User: How does this antibody Fv sit on its target, a ParE-like toxin domain protein from a type II toxin-antitoxin system of the Patescibacteria group?

Target: MSEPENASYQIVTIPVSRQALKKLPLRIRKHLISAMEILKTDPYQTEELQPPWSGFRSLHSKYQNTQYRIVYEVDKTNSRVIIRYAATRENFYRDLRHLHLKPLVKNETSG

Starting design: VH: QVQLQQSGPELVRPGASVKMSCKASGYNFEHYKIHWVKQRPGQALEWIGMIYPQHDIDTLNQKFRGKATLNVDKSSNTAYMQLSSLTSEDSAVYYCARGGHFIDYWGQGTTLTVSS VL: DIQMTQSPASLSASVGETVTITCRASENIGNRLTWYQQKQGKSPQLLVYNANNLAEGVPSRFSGSGSGTQFSLKINSLQPEDFGGYFCQHSRKFPWTFGGGTKLEVK

Here is the predicted structure of the unmutated complex.
Amino acid sequence: MSEPENASYQIVTIPVSRQALKKLPLRIRKHLISAMEILKTDPYQTEELQPPWSGFRSLHSKYQNTQYRIVYEVDKTNSRVIIRYAATRENFYRDLRHLHLKPLVKNETSG
Amino acid sequence: QVQLQQSGPELVRPGASVKMSCKASGYNFEHYKIHWVKQRPGQALEWIGMIYPQHDIDTLNQKFRGKATLNVDKSSNTAYMQLSSLTSEDSAVYYCARGGHFIDYWGQGTTLTVSS
Amino acid sequence: DIQMTQSPASLSASVGETVTITCRASENIGNRLTWYQQKQGKSPQLLVYNANNLAEGVPSRFSGSGSGTQFSLKINSLQPEDFGGYFCQHSRKFPWTFGGGTKLEVK
Repeated sequence: MSEPENASYQIVTIPVSRQALKKLPLRIRKHLISAMEILKTDPYQTEELQPPWSGFRSLHSKYQNTQYRIVYEVDKTNSRVIIRYAATRENFYRDLRHLHLKPLVKNETSG
Repeated sequence: QVQLQQSGPELVRPGASVKMSCKASGYNFEHYKIHWVKQRPGQALEWIGMIYPQHDIDTLNQKFRGKATLNVDKSSNTAYMQLSSLTSEDSAVYYCARGGHFIDYWGQGTTLTVSS
Repeated sequence: DIQMTQSPASLSASVGETVTITCRASENIGNRLTWYQQKQGKSPQLLVYNANNLAEGVPSRFSGSGSGTQFSLKINSLQPEDFGGYFCQHSRKFPWTFGGGTKLEVK
């Protein structure tokens, strides 16, 4: 059966995003990891970031009135969601600029 | 029976804020996304944003950033939308709606009139 | 953002006629196209999801078709209760956008 509804994405992290998550208090980390589960089936129903971060998407989740953002890429070819960073809303864009984020995924091939 | 009961009509002055409610019943509130949609006569409907109660996940249409704020109260199965800095362009019917990849149930709508 | 162009904006027809309403997406949305009916003064109601699946309780005289960028809603043998508004919506990605609507009126 060729139904795309059964497609599921594997969530993966990289060293930078693992470290960012580990710096969060345990309850917040667990909350964000649980929130990321939505990306296994709905990775395109989130905010797409504006230039200079074209190709990146952001999941927004609140915990006790603090807004958190998780930036990721979708590797459609390999069915993966690559978590690139996590931070509070206040620090998010400054941290992204400091990281000099470049896409790991060469998607959006001519179509 | 799935129902989304929205708060009553609002008549407000320019510059004010308003908070609308959408009380859900007949299903497990935490497991379904709530969308908000603006309808003005003569214009296409506009998607305002989505909130997913389970993990307090939300996404706003960029057009409504700074205008709309979405929240939920899980204990009362109620979604809220606040609109700020109101102008006549905000006069519309606002719907809350349940759905994943498509909307399957709509609230009855809340009419907002912004009048000087 | 993906733009949805719906036509016609207004359509007059008689009971028993067959009508077709179309939507065009500005980029490929696969089958992520939904049709809603909205009668005057009422909330929208789901008609067709994923381009061609009838919602529960929708009469078989309604059918949806299309994929990619071109989509149609066909209503065979119009009934009095079919007059009102119709609009499409894509759900390929956020933000979701809607077609401009079609007002179906009795001739």

Expert: Every structure and binding effect described here is computed, not measured. Numbering runs sequentially along each chain; antibody residues carry VH or VL, and unprefixed residues are the target's.

CDR-H2 lies along a target strand, with the backbones of VH D56 and VH D58 hydrogen-bonded to those of K62 and H60. VH H55 rests on the neighbouring helix at S34 and A35, and VH I57 nestles against A35, I38 and L59. In the adjoining target loop, D42 forms a salt bridge with VH K33, while Y44, Q45 and T46 meet CDR-L3.

Each variant is built on and compared with the best design so far, called the template.

User: What does VH D58G + VL S91Q do?

Expert: Predicted affinity decreases sharply. In the template, VH D58 pairs with the H60 backbone and VL S91 only grazes Q45. The variant cannot be placed reliably, so its contacts are unknown. Glycine may loosen the paired backbone, but neither mutation can be blamed individually.

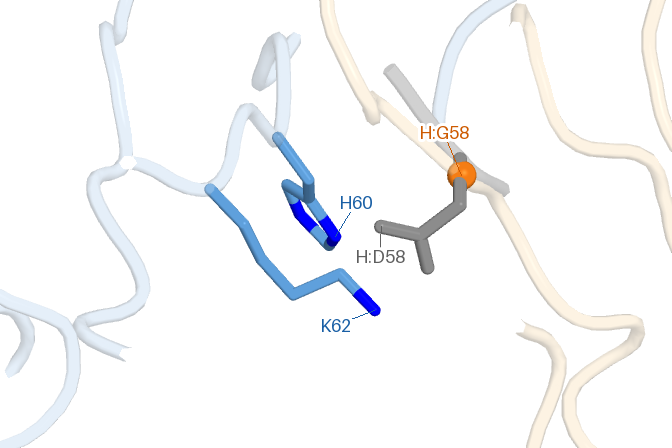
VH D58G laid onto the template's pose, with the old side chain gray, the new residue orange, and target H60 and K62 blue. These views use one predicted model apiece and draw its polar contacts as dashes; the text counts only contacts that most of the models share.

User: And VL R92Y?

Expert: The predicted effect is positive, and this becomes the template. The CDR-L3 arginine sits close to K76, another positive charge, whereas tyrosine hydrogen-bonds to that lysine. Exchanging repulsion for a polar contact probably explains the gain.

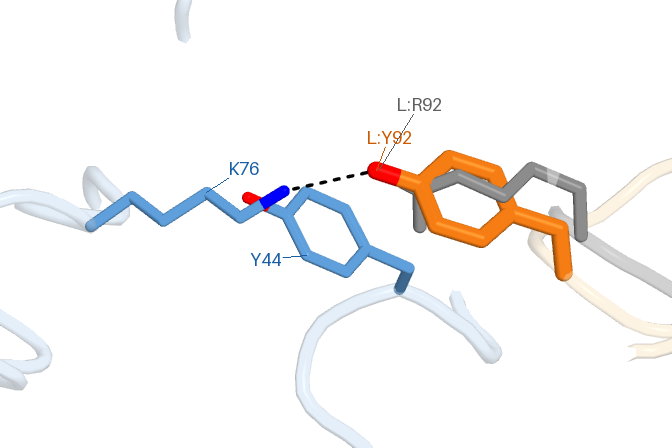
VL R92Y with target Y44 and K76.

User: What about VH I57L + VL F94R?

Expert: The predicted effect is strongly negative. VH I57 fits against A35, I38 and L59, while VL F94 lies on Q45 and T46 and bonds to the Y44 backbone. No dependable pose emerges after the mutations. Leucine's different branching or arginine's charge could be responsible.

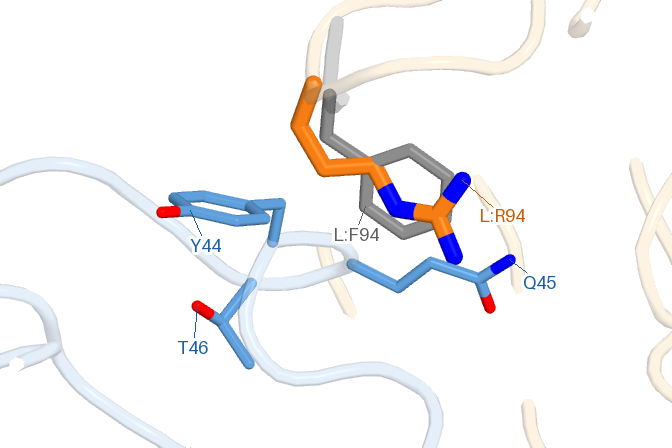
VL F94R laid onto the template's pose, with target Y44, Q45 and T46.

User: How does VH K33L fare?

Expert: Predicted affinity is about unchanged, so the template stays. The CDR-H1 lysine touches I38, pairs with D42 and hydrogen-bonds to Q45. With leucine the antibody adopts a different pose, in which this position contacts S8. The tie therefore says little about leucine at the original site.

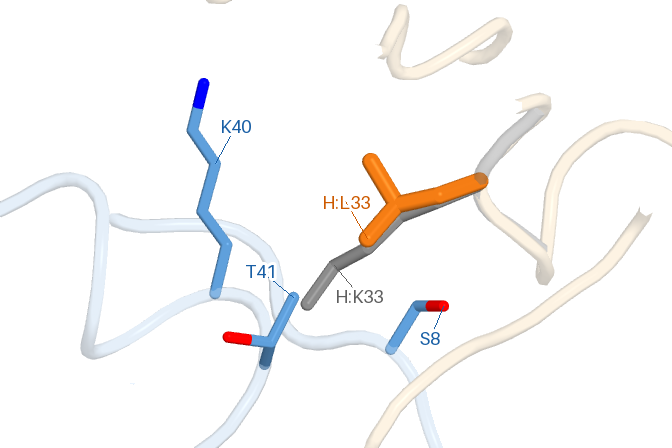
VH K33L with the old binder laid onto the new pose, near target S8, K40 and T41.

User: What happens with VH T59N + VH G100L?

Expert: The predicted effect is neutral. Packing of VH T59 on T46 and E47 fades to a light touch, as does the backbone hydrogen bond from VH G100, in CDR-H3, to Q45. D42 trades its salt bridge with VH K33 for one with VL R32, which also bonds to the T41 backbone. Gains and losses may cancel.

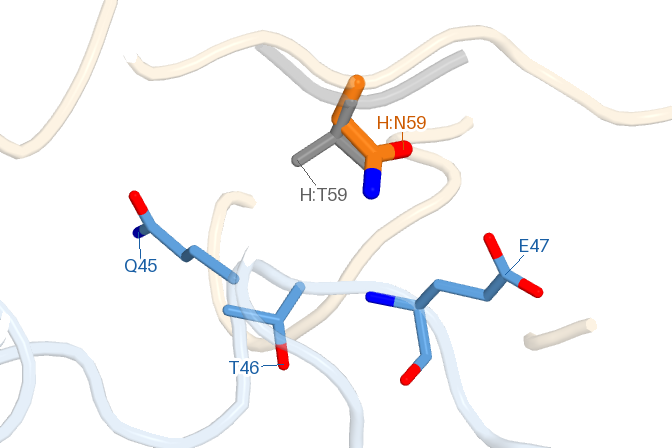
VH T59N with target Q45, T46 and E47.

User: And VH D56E + VL F94Y?

Expert: Predicted affinity decreases. The longer glutamate adds a salt bridge to K62, but VL Y94 lacks the phenylalanine's T46 packing and backbone bond to Y44. Q45 shifts its hydrogen bonds from VH to VL, and VL Y92 lets go of K76. These rearrangements may outweigh the new charge pair.

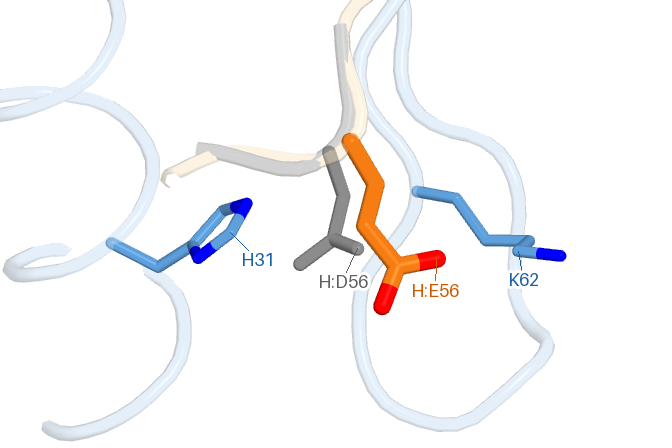
VH D56E with target H31 and K62.

User: What does VH K33R change?

Expert: Predicted affinity holds roughly steady. Arginine keeps the positive charge and reproduces lysine's contacts with I38, D42 and Q45. Nearby, VH H55 loses its bond to S34 and VH I57 its packing on I38, with no evident net cost.

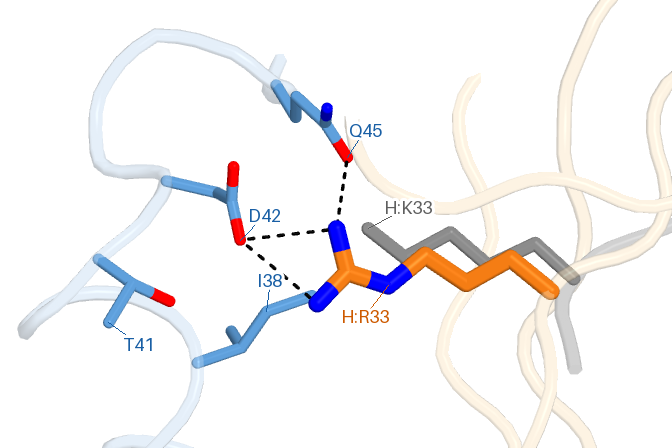
VH K33R with target I38, T41, D42 and Q45.

User: How about VH D56E + VL F94S?

Expert: Predicted affinity increases, and both mutations join VL R92Y in the template. Glutamate again bridges to K62, while serine keeps the Y44 backbone bond and Q45 packing. VH T59 gains a bond to the Q45 backbone, though VH K33 and VH G100 lose theirs to that residue.

This variant differs from VH D56E + VL F94Y only at VL position 94, so serine suits that site better than tyrosine, perhaps because a small side chain lets the backbones stay paired. The glutamate's own contribution is not isolated.

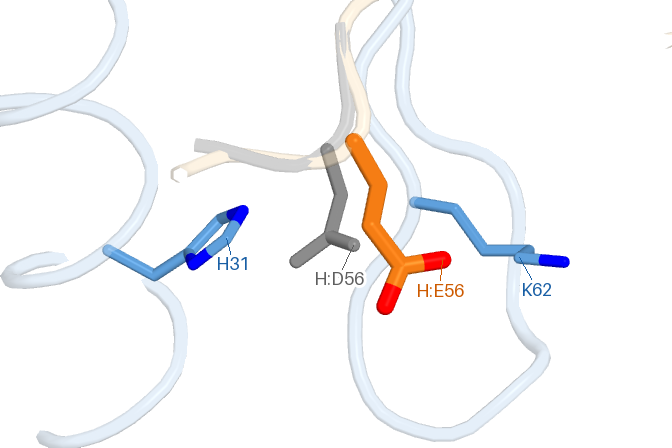
VH D56E beside target H31 and K62.

User: What comes of VH H55Y + VH D58P?

Expert: There is a large decrease in predicted affinity. In the template, VH H55 lies against H31, S34 and A35, and VH D58 pairs with H60; the variant has no trustworthy placement. Proline lacks a backbone NH and could disrupt strand pairing, although this pair alone cannot separate the two mutations.

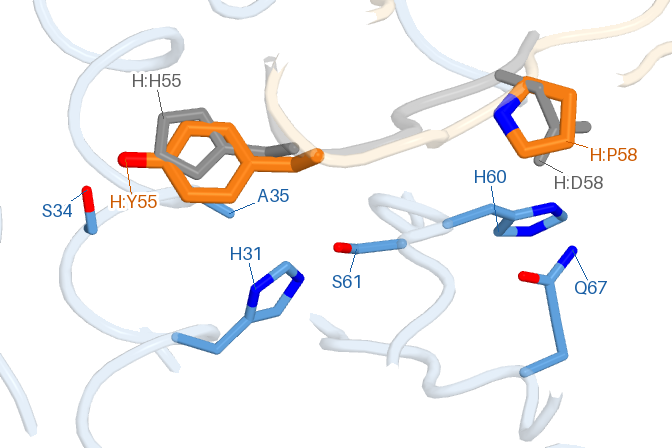
VH H55Y + VH D58P laid onto the template's pose, with target H31, S34, A35, H60 and S61.

User: And VH H55F alone?

Expert: Its predicted effect is about nil. Phenylalanine preserves the packing on H31, S34 and A35 and the backbone-mediated bonds to H31 and S61. The hydrogen bond to S34 disappears, which suggests it is dispensable.

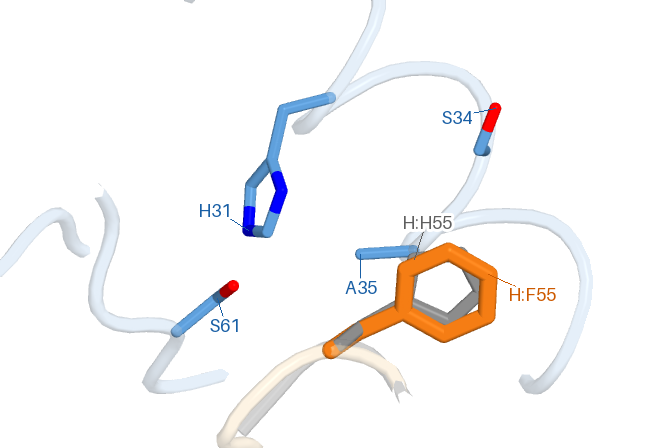
VH H55F with target H31, S34, A35 and S61.

User: What about VH Y52M + VH D58Q?

Expert: Predicted affinity stays much the same. Methionine only brushes I38, as tyrosine does in this template. Glutamine keeps the H60 backbone bond and removes a negative charge near E47. VL W96 gains packing on Q45 while VH H55 loses its S34 bond, and the template is retained.

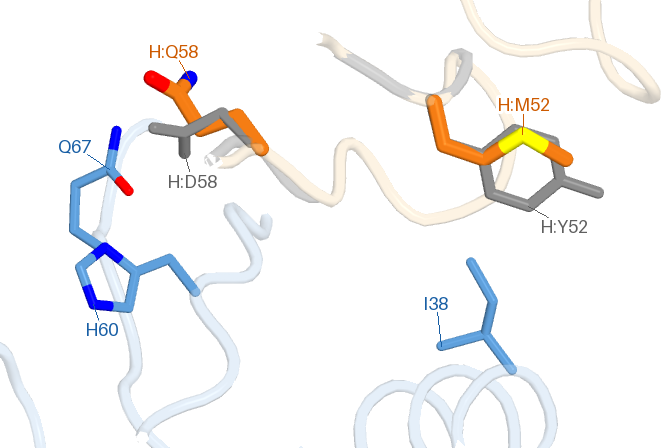
VH Y52M + VH D58Q with target I38, H60 and Q67.

User: How does VH D58T + VH H101R do?

Expert: The predicted effect is positive, and both mutations enter the template. Threonine, which generally suits strands, keeps the H60 pairing without placing a like charge near E47. In CDR-H3, arginine replaces histidine's hydrogen bond to D42 with one to the T41 backbone. VL W96 also settles against Q45. Either mutation, or both, could supply the gain.

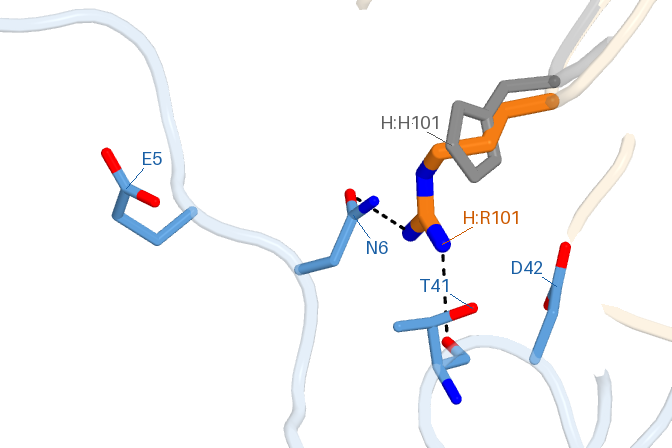
VH H101R with target E5, N6, T41 and D42.

User: And VH Y52I + VL S91Y?

Expert: Predicted affinity hardly moves. Isoleucine takes over tyrosine's packing on I38, and the bond between VL position 91 and Q45 survives, plausibly because it involves backbone. VL R32 loses its salt bridge to D42 without a clear penalty.

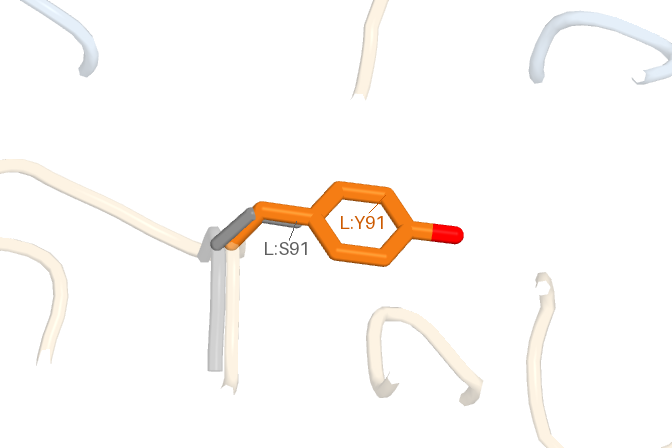
VL S91Y, with no target residue near enough to be drawn.

User: What does VH H55Y do by itself?

Expert: The predicted effect is essentially neutral. Like phenylalanine, tyrosine retains the helix packing and backbone-mediated bonds but gives up the S34 hydrogen bond. This points to proline as the likelier problem in VH H55Y + VH D58P, although the templates differ.

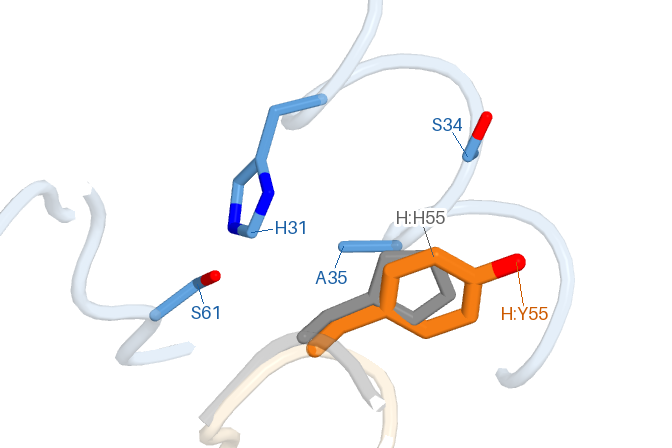
VH H55Y with target H31, S34, A35 and S61.

User: What about VH K33Y + VH I57G?

Expert: Predicted affinity decreases greatly. VH K33 only skims D42 and Q45 in this template, and tyrosine there leans on I38. Glycine removes the side chain packed against A35, I38 and L59, leaving faint contact with H60, S61 and K62. VH H55 loses its hold on H31 and its S34 bond, and pairs with the K62 backbone. Losing the hydrophobic anchor probably lets CDR-H2 slip, though the tyrosine may contribute.

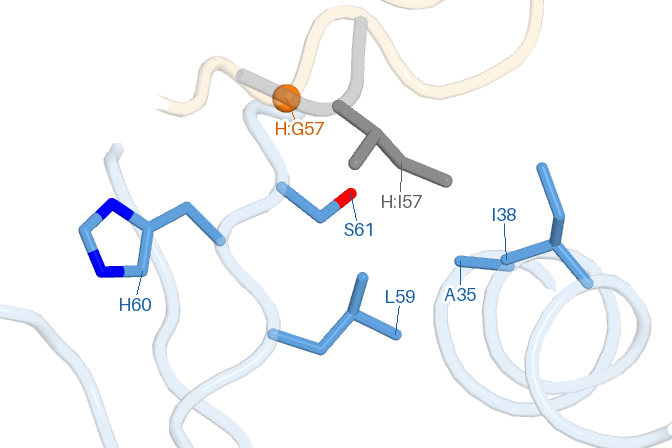
VH I57G with target A35, I38, L59, H60 and S61.

User: Which design comes out best overall?

Expert: It carries VH D56E + VH D58T + VH H101R + VL R92Y + VL F94S. Its predicted affinity is far higher than the starting design's, and its interface is modelled with confidence.

Final design: VH: QVQLQQSGPELVRPGASVKMSCKASGYNFEHYKIHWVKQRPGQALEWIGMIYPQHEITTLNQKFRGKATLNVDKSSNTAYMQLSSLTSEDSAVYYCARGGRFIDYWGQGTTLTVSS VL: DIQMTQSPASLSASVGETVTITCRASENIGNRLTWYQQKQGKSPQLLVYNANNLAEGVPSRFSGSGSGTQFSLKINSLQPEDFGGYFCQHSYKSPWTFGGGTKLEVK

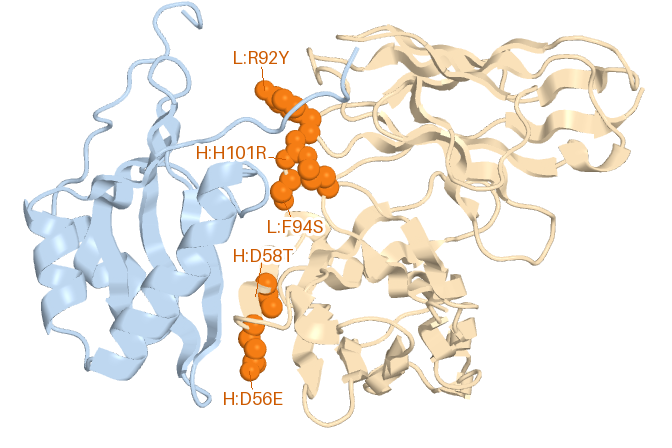
The whole final complex, with the target pale blue, the antibody pale orange, and side chains that differ from the start as orange spheres.

User: What does this target want from a binder?

Expert: The predictions favor a CDR-H2 that pairs backbone to backbone with H60 and K62, with VH I57 against the hydrophobic patch of A35, I38 and L59. VH position 55 accepts histidine, phenylalanine or tyrosine as a ring on the helix. Glutamate at VH 56 reaches K62, uncharged threonine at VH 58 avoids repelling E47, and arginine at VH 101 reaches the T41 backbone, though each is favored only as part of a pair.

In CDR-L3, they favor a neutral hydrogen-bonding partner for K76 at VL 92, and serine over tyrosine at VL 94, where the backbone meets Y44 and the residue lies against Q45. VH 52 appears tolerant of other hydrophobic side chains.

They argue against a positive charge beside K76. With less certainty, since these come from paired mutations, they also argue against glycine or proline at VH 58, glycine or leucine at VH 57, and arginine at VL 94.